Student: The target is a calponin-homology (CH) domain-containing protein from Deuterostomia, and the site is a mostly helical surface with adjoining loops.

Target sequence: MNVRAPDERDRVQKKTFTKWVNKHLMKVRKHINDLYEDLRDGHNLISLLEVLSGIKLPREKGRMRFHRLQNVQIALDFLKQRQVKLVNIRNDDITDGNPKLTLGLIWTIILHFQLVKEIRSMS

Starting nanobody: QVQLVETGGGSVQAGDSLTLSCAASERSISTAPMGWYRQVPGKEREPVAALGPLIGDTNYADSVEGRFTISRDNAKNTMYLRMSSLKPEDTAVYYCAAVVMDAGGDSTDYWGQGTQVTVSS

A model of the two together, with the target as the first chain:
Amino acid sequence: MNVRAPDERDRVQKKTFTKWVNKHLMKVRKHINDLYEDLRDGHNLISLLEVLSGIKLPREKGRMRFHRLQNVQIALDFLKQRQVKLVNIRNDDITDGNPKLTLGLIWTIILHFQLVKEIRSMS
Amino acid sequence: QVQLVETGGGSVQAGDSLTLSCAASERSISTAPMGWYRQVPGKEREPVAALGPLIGDTNYADSVEGRFTISRDNAKNTMYLRMSSLKPEDTAVYYCAAVVMDAGGDSTDYWGQGTQVTVSS
Repeated sequence: MNVRAPDERDRVQKKTFTKWVNKHLMKVRKHINDLYEDLRDGHNLISLLEVLSGIKLPREKGRMRFHRLQNVQIALDFLKQRQVKLVNIRNDDITDGNPKLTLGLIWTIILHFQLVKEIRSMS
Repeated sequence: QVQLVETGGGSVQAGDSLTLSCAASERSISTAPMGWYRQVPGKEREPVAALGPLIGDTNYADSVEGRFTISRDNAKNTMYLRMSSLKPEDTAVYYCAAVVMDAGGDSTDYWGQGTQVTVSS
């Protein structure tokens, strides 16, 4: 049996998570082409959370690294306020396009908004 | 189609250990986001533990951290919850759940039937 290398598993997850993200972003007429590049400035991440939650979030309009870090932090803080645990994921991990930590963030968002939200609607 | 089946529940005394298993049907769930949830009668179902994308990136509810361990054996297509130092407050029906995605980005949520854990003082 061939044990899949981590980068192959990551490649499959990247593709499927990208399409999942785009299905939500299309509701606000946005699209990402590369999961690891197109979340770095925080704008698409904030938009995703706005679509999933129905809550408007602030954002910085500047283009410097400080502004990008702030936008990612706004998204991460929103998740923390909703009791989502973000194990070992910092804003610079996302702003720098770290593949594994970007996948981990989307994984965590999927679990929260798919399963935790479903639980609340059932009770 | 995926079916999730929990086993390993039962009645134990406070301080005891149990291990729950969540076996998936013939489809691989090795890349699926998944975790363990529990429901105490009269309360909302709540998250207990979730797998992270990397081994060691697991996530636990505060009430179980340090006592429970989630793991996955991809070869057996099975997720586990090792529960130690059990307390009466851990009494609940435990469910495993997974979000399985296809190549088009469509997702389907799967839940097991649940397994009862009862901890007597």

How do they fit together?

Tutor: Structures and outcomes here are computed, not measured, with each change in binding reflecting how a structure prediction model rates that variant's interface. Numbering runs sequentially along each chain, not by an antibody scheme. The binder's Pro33, Val99 and Met101 cover a hydrophobic patch that includes target Phe17, Trp107, Ile110, Leu111 and Leu115. Around it lie the target's positively charged Arg9, Lys23 and Lys85.

Student: What do Thr58Ser and Ser107Asn do to the binder?

Tutor: Predicted affinity is much lower. In CDR2, Thr58 grazes target Val87, while serine makes no lasting contact. In CDR3, Asn107 keeps serine's hydrogen bond to target Gln114, but neighbouring binder Asp106 loses its salt bridge to target Lys23, which may contribute. The start remains the working design.

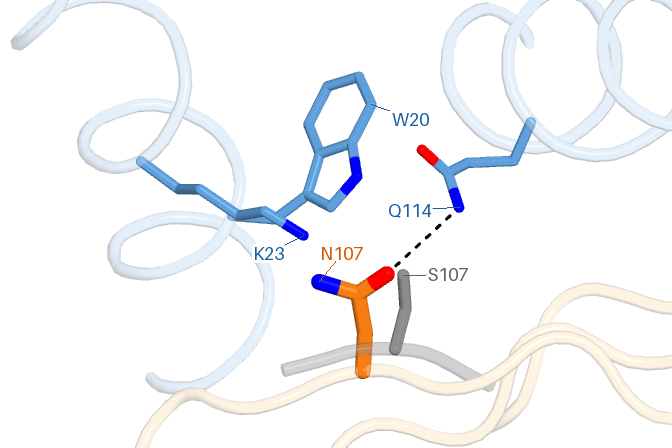
Ser107Asn beside target Trp20, Lys23 and Gln114, with the old side chain gray, the new one orange and target residues blue. The close-ups each come from a single predicted structure, whose polar contacts are dashed; some don't hold up in repeat predictions, and the text doesn't count them.

Student: What about Pro33Phe with Thr58Met?

Tutor: The modelled interaction gets far weaker, and the binder cannot be placed reliably. Pro33 in CDR1 nestles against target Phe17, Trp107, Ile110 and Leu111, where phenylalanine may be too bulky. Binder Thr58 is peripheral, but its change could also matter.

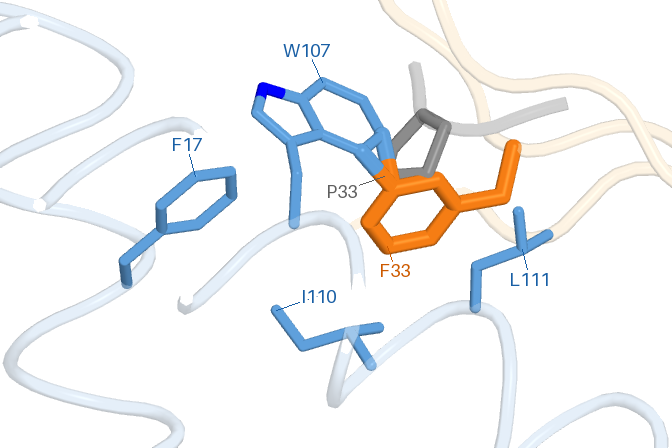
Pro33Phe among target Phe17, Trp107, Ile110 and Leu111.

Student: And Asn59Thr with Gly104Tyr?

Tutor: Predicted affinity increases, and this becomes the working design. Asn59 in CDR2 rests against target Lys85 and hydrogen-bonds to its backbone, whereas threonine only skims Lys85 and Val87. In CDR3, Tyr104 brushes target Lys19 and Lys23, as glycine does. These contacts don't explain the gain.

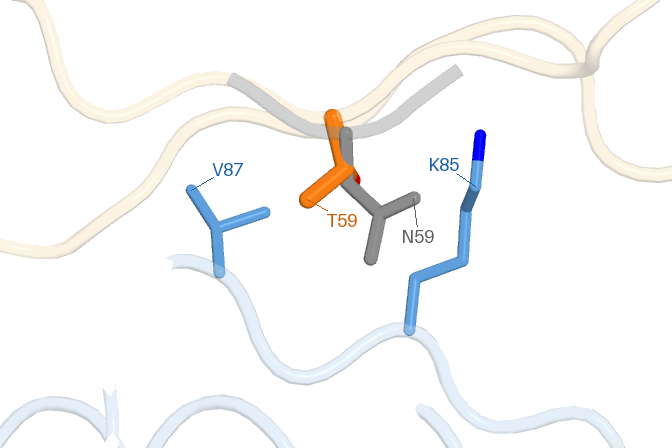
Asn59Thr beside target Lys85 and Val87.

Student: How do Val99Asn and Tyr104Thr fare?

Tutor: This is a much poorer predicted binder, with no dependable placement. Val99 in CDR3 lies against target Ile110, Gln114 and Leu115. A polar amide there would probably shed water without finding enough hydrogen bonds in return, though the change at the lightly engaged binder position 104 may share the blame.

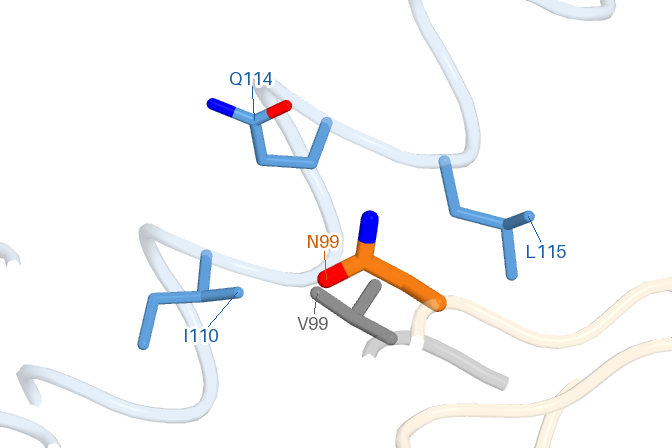
Val99Asn beside target Ile110, Gln114 and Leu115.

Student: What happens with Asp102Leu and Gly105Tyr?

Tutor: Predicted affinity decreases sharply, leaving the new contacts uncertain. In the working design, these CDR3 residues make only glancing contact, Asp102 with target Thr16 and Gly105 with target Thr16, Lys19, Trp20 and Lys23. Glycine may allow a close approach or a turn that tyrosine hinders.

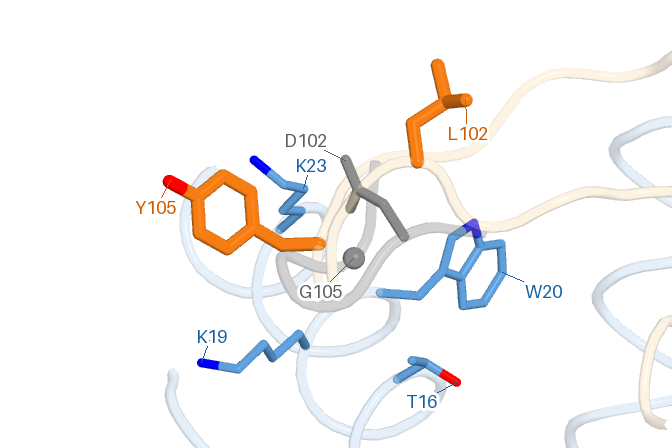
Gly105Tyr and Asp102Leu laid onto the earlier design's pose, near target Thr16, Lys19, Trp20 and Lys23.

Student: And Gly52Phe with Asp109Arg?

Tutor: The modelled interaction is much weaker, and no trustworthy arrangement emerges. Asp109 in CDR3 hydrogen-bonds to target Gln114 and lies against Leu115. Arginine might complement nearby target Glu118, but its length could spoil that bond. Gly52 in CDR2 just reaches target Trp107, so an added ring could cause crowding.

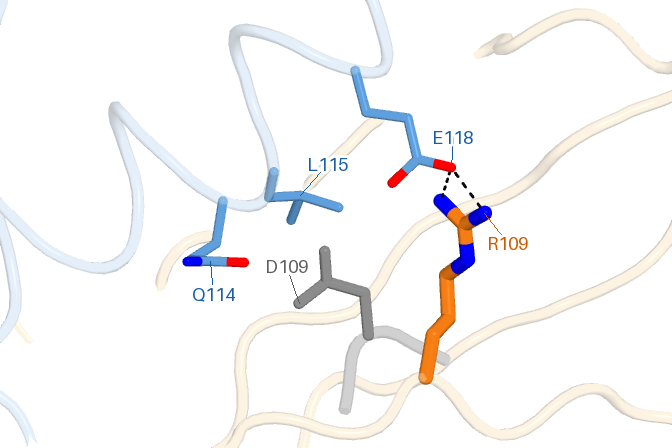
Asp109Arg near target Gln114, Leu115 and Glu118.

Student: What comes of Pro33Gln and Leu51Pro?

Tutor: Predicted affinity is far lower, and the binder's position is unresolved. Glutamine puts a polar group where binder Pro33 meets the hydrophobic patch. Leu51 in CDR2 makes a backbone hydrogen bond to target Trp107, and proline's constrained backbone could distort that geometry. Either change might suffice.

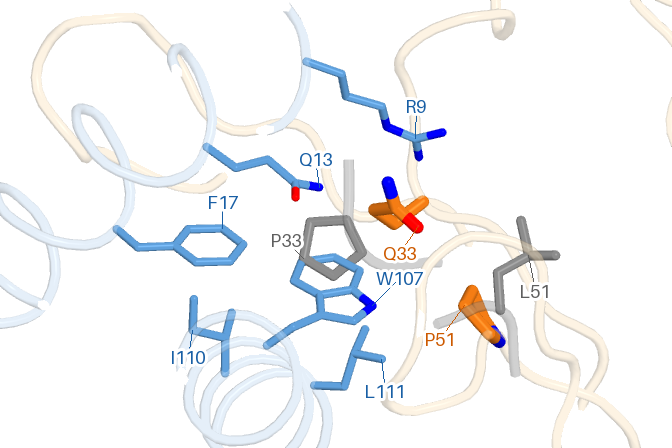
Pro33Gln and Leu51Pro with target Phe17, Trp107, Ile110 and Leu111.

Student: How about Ala98Tyr with Gly105Asp?

Tutor: They make a far poorer predicted binder, without a reliable docking. Ala98 in CDR3 has only marginal contact with target Leu115, and tyrosine may not fit at the loop's base. Aspartate might seem suited to target Lys19 and Lys23, but it again removes the small, flexible binder Gly105.

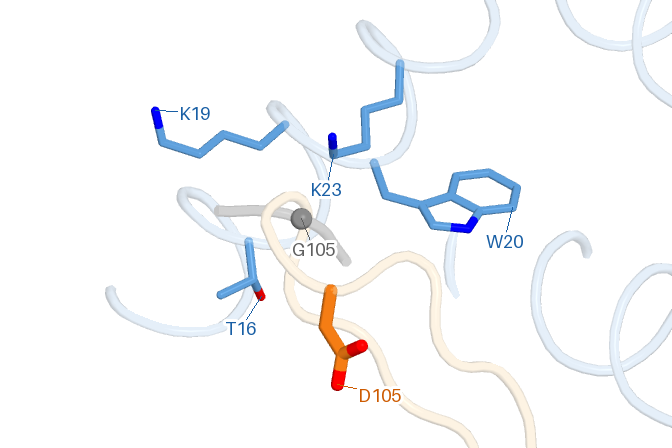
Gly105Asp laid onto the earlier design's pose, near target Thr16, Lys19, Trp20 and Lys23.

Student: And Thr31Ile with Ser107Arg?

Tutor: Predicted affinity decreases greatly, and the new contacts can't be trusted. Thr31 in CDR1 sits against target Arg9 and Gln13, with a backbone hydrogen bond to the latter, a polar setting that may suit isoleucine poorly. Binder Ser107 bonds to target Gln114, which the much longer arginine might overshoot.

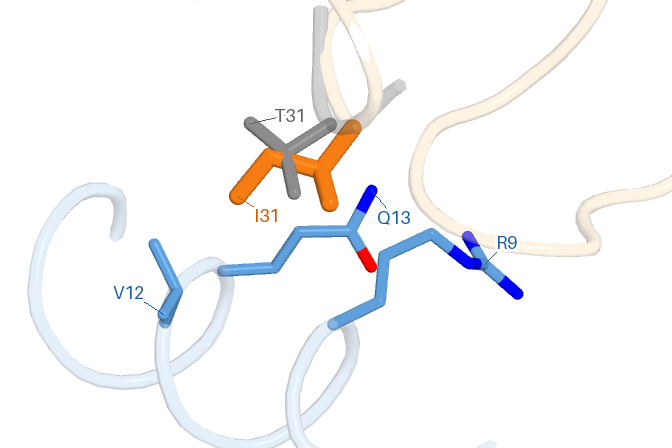
Thr31Ile laid onto the earlier design's pose, near target Arg9, Val12 and Gln13.

Student: What do Gly52His and Tyr104Gly give?

Tutor: The modelled interaction gets weaker. Binder His52 presses against target Trp107 more fully than glycine, but its neighbours rearrange: binder Pro53 leaves target Gly104, and binder Leu54 moves from target Lys100 to Arg9 and Gln13. The binder's own Gly104 keeps just a faint contact with target Lys19. The added ring may cost CDR2 its fit.

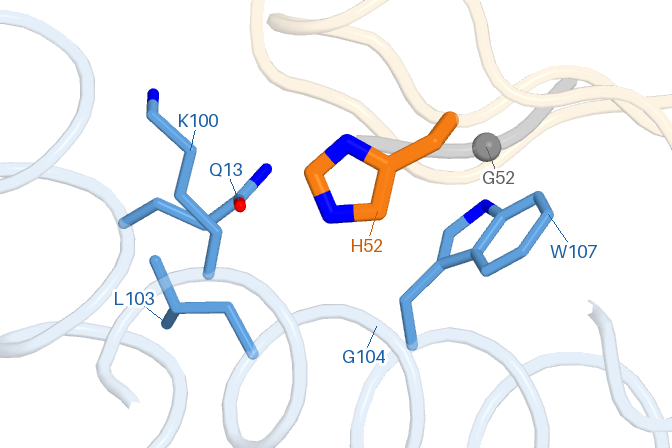
Gly52His near target Gln13, Lys100, Leu103, Gly104 and Trp107.

Student: What about Asp102Glu and Tyr104Arg?

Tutor: Predicted affinity is much lower, and the binder shifts. Its Arg104 lies away from target Lys19 and Lys23, instead bonding to the backbones of target Val87 and Asn88 and forming a salt bridge with Asp93. Binder Glu102 has no steady partner, and binder Glu65 loses its salt bridge to target Lys85. Repulsion from the lysines might drive the move, and the new bonds apparently don't compensate.

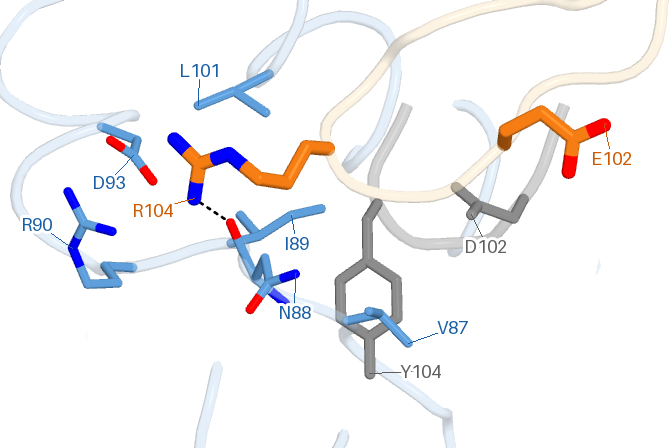
Tyr104Arg and Asp102Glu, with the old binder laid onto the new pose, and target Val87, Asn88, Arg90 and Asp93.

Student: How do Thr31Asp and Ala32Val fare?

Tutor: The modelled interaction gets stronger, so both CDR1 changes join the working design. Asp31 keeps the contact with target Arg9 and the backbone hydrogen bond to Gln13, while Val32, like alanine, only grazes target Trp107. Binder Thr59 settles against target Lys85 as binder Glu65 loses its salt bridge there. A negative charge beside Arg9 plausibly helps, but neither change is tested alone.

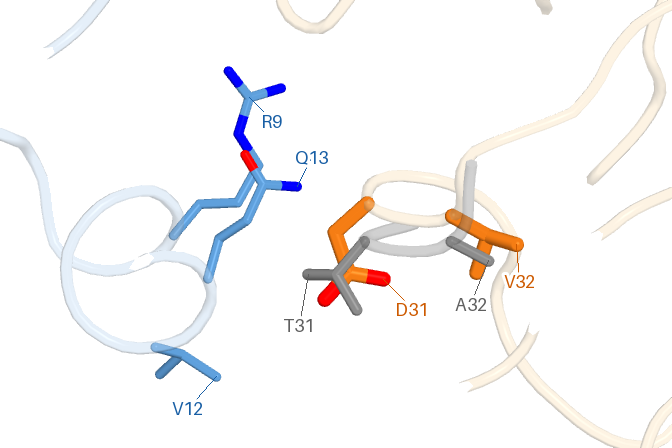
Thr31Asp and Ala32Val near target Arg9, Val12 and Gln13.

Student: And Pro33Ala with Gly52Trp?

Tutor: This design is a much poorer predicted binder, with no clear bound position. Alanine offers less surface than binder Pro33 to target Trp107 and Leu111, and lacks its rigidity. Tryptophan at binder position 52 may crowd the same Trp107, consistent with the other rings tried there.

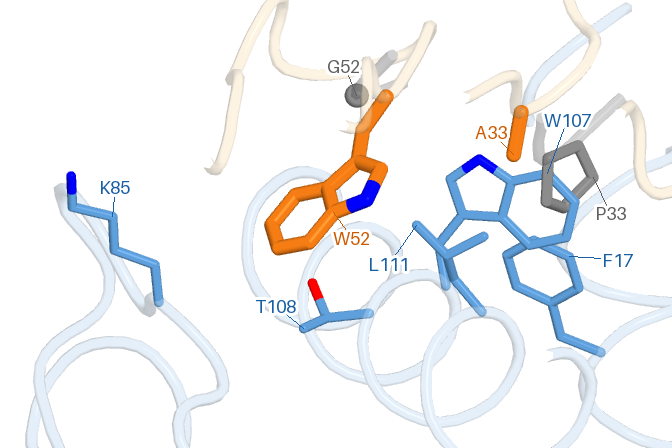
Pro33Ala and Gly52Trp near target Phe17, Lys85, Trp107 and Leu111.

Student: What happens with Val99Ile and Tyr104Ser?

Tutor: Predicted affinity decreases. Binder Ile99 keeps valine's contacts and adds target Leu111, while binder Ser104 skims target Lys19 but no longer Lys23. Extra hydrophobic contact doesn't guarantee a gain, and the contacts leave the cause unclear.

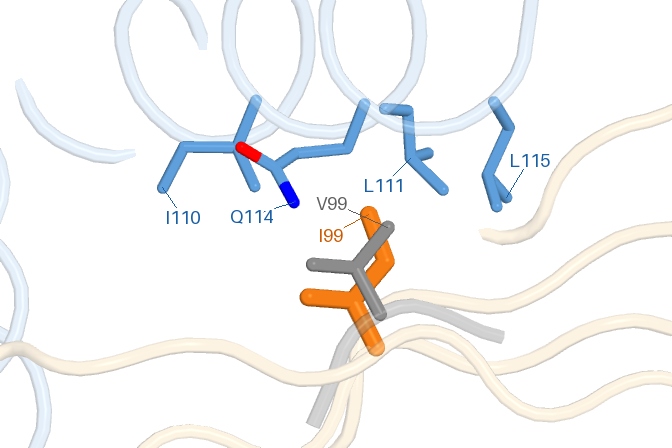
Val99Ile among target Ile110, Leu111, Gln114 and Leu115.

Student: What about Pro53Trp with Tyr104Gly?

Tutor: Predicted affinity is higher, and the working design takes both. Pro53 in CDR2 meets target Gly104 and Trp107 and makes a backbone hydrogen bond to Arg9. Tryptophan gives up that bond but spreads across target Arg9, Asp10, Gln13, Leu103 and Trp107, and binder Asp57 gains contact with target Val87. Binder position 104 keeps its light lysine contacts, so the broad ring is the likelier cause, though unproven.

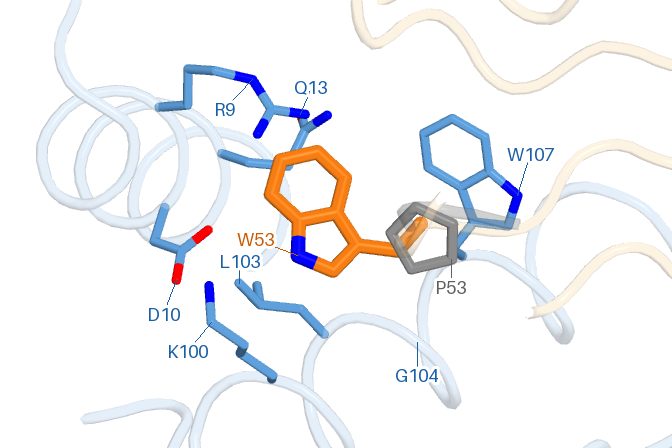
Pro53Trp beside target Arg9, Asp10, Gln13, Leu103 and Trp107.

Student: And Asp57Ser with Ala103Tyr?

Tutor: The modelled interaction weakens. Ser57 in CDR2 still rests on target Val87. In CDR3, Tyr103 retains alanine's backbone hydrogen bond to target Lys19 and also reaches Val12, while binder Tyr60 gains a backbone hydrogen bond to target Lys85. None of this accounts for the decline.

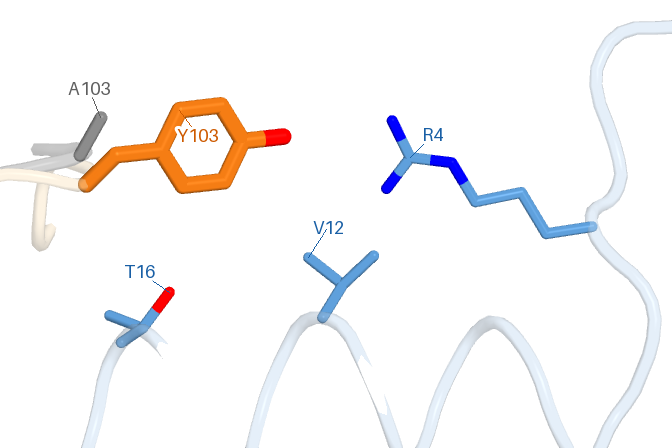
Ala103Tyr near target Arg4, Val12 and Thr16.

Student: Which design is best overall?

Tutor: The one carrying Thr31Asp, Ala32Val, Pro53Trp and Asn59Thr, with position 104 back to glycine. Its predicted affinity is far higher than the start's, and its interface is modelled with confidence.

Final nanobody: QVQLVETGGGSVQAGDSLTLSCAASERSISDVPMGWYRQVPGKEREPVAALGWLIGDTTYADSVEGRFTISRDNAKNTMYLRMSSLKPEDTAVYYCAAVVMDAGGDSTDYWGQGTQVTVSS

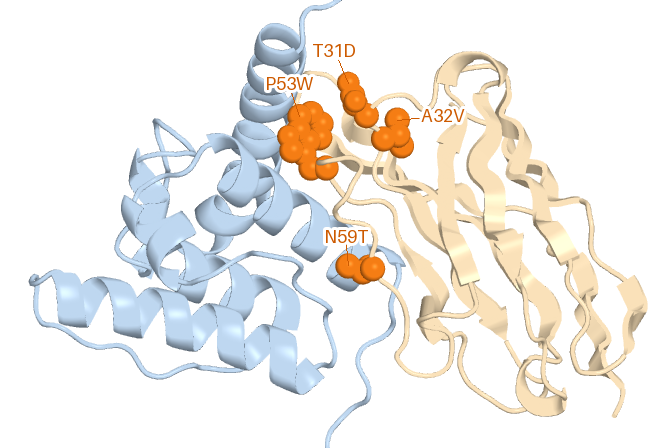
The whole final complex, with the target pale blue, the binder pale orange and side chains that differ from the start as orange spheres.

Student: So what does this target want from a binder?

Tutor: The predictions favor a hydrophobic centre: compact binder Pro33 and Val99, together with Met101, over target Phe17, Trp107, Ile110, Leu111 and Leu115. Binder Tyr37, Ala97 and Trp111 also surround that Leu115. They favor a broad aromatic at binder position 53, with binder Leu51's backbone bond to target Trp107 preserved.

At the rim, they favor acidic partners for the target's positive charges. In the final design, binder Asp31, Asp62 and Asp106 form salt bridges with target Arg9, Lys85 and Lys23, respectively. The binder's short, polar Ser107 and Asp109 hydrogen-bond to target Gln114, and its Asp57 and Thr59 cover target Val87.

Because changes come in pairs, the cautions are inferences. On the binder, the predictions disfavor replacing Pro33 or Gly105, placing rings at 52, putting proline at 51, making 99 polar or larger, and introducing arginine at 104, 107 or 109.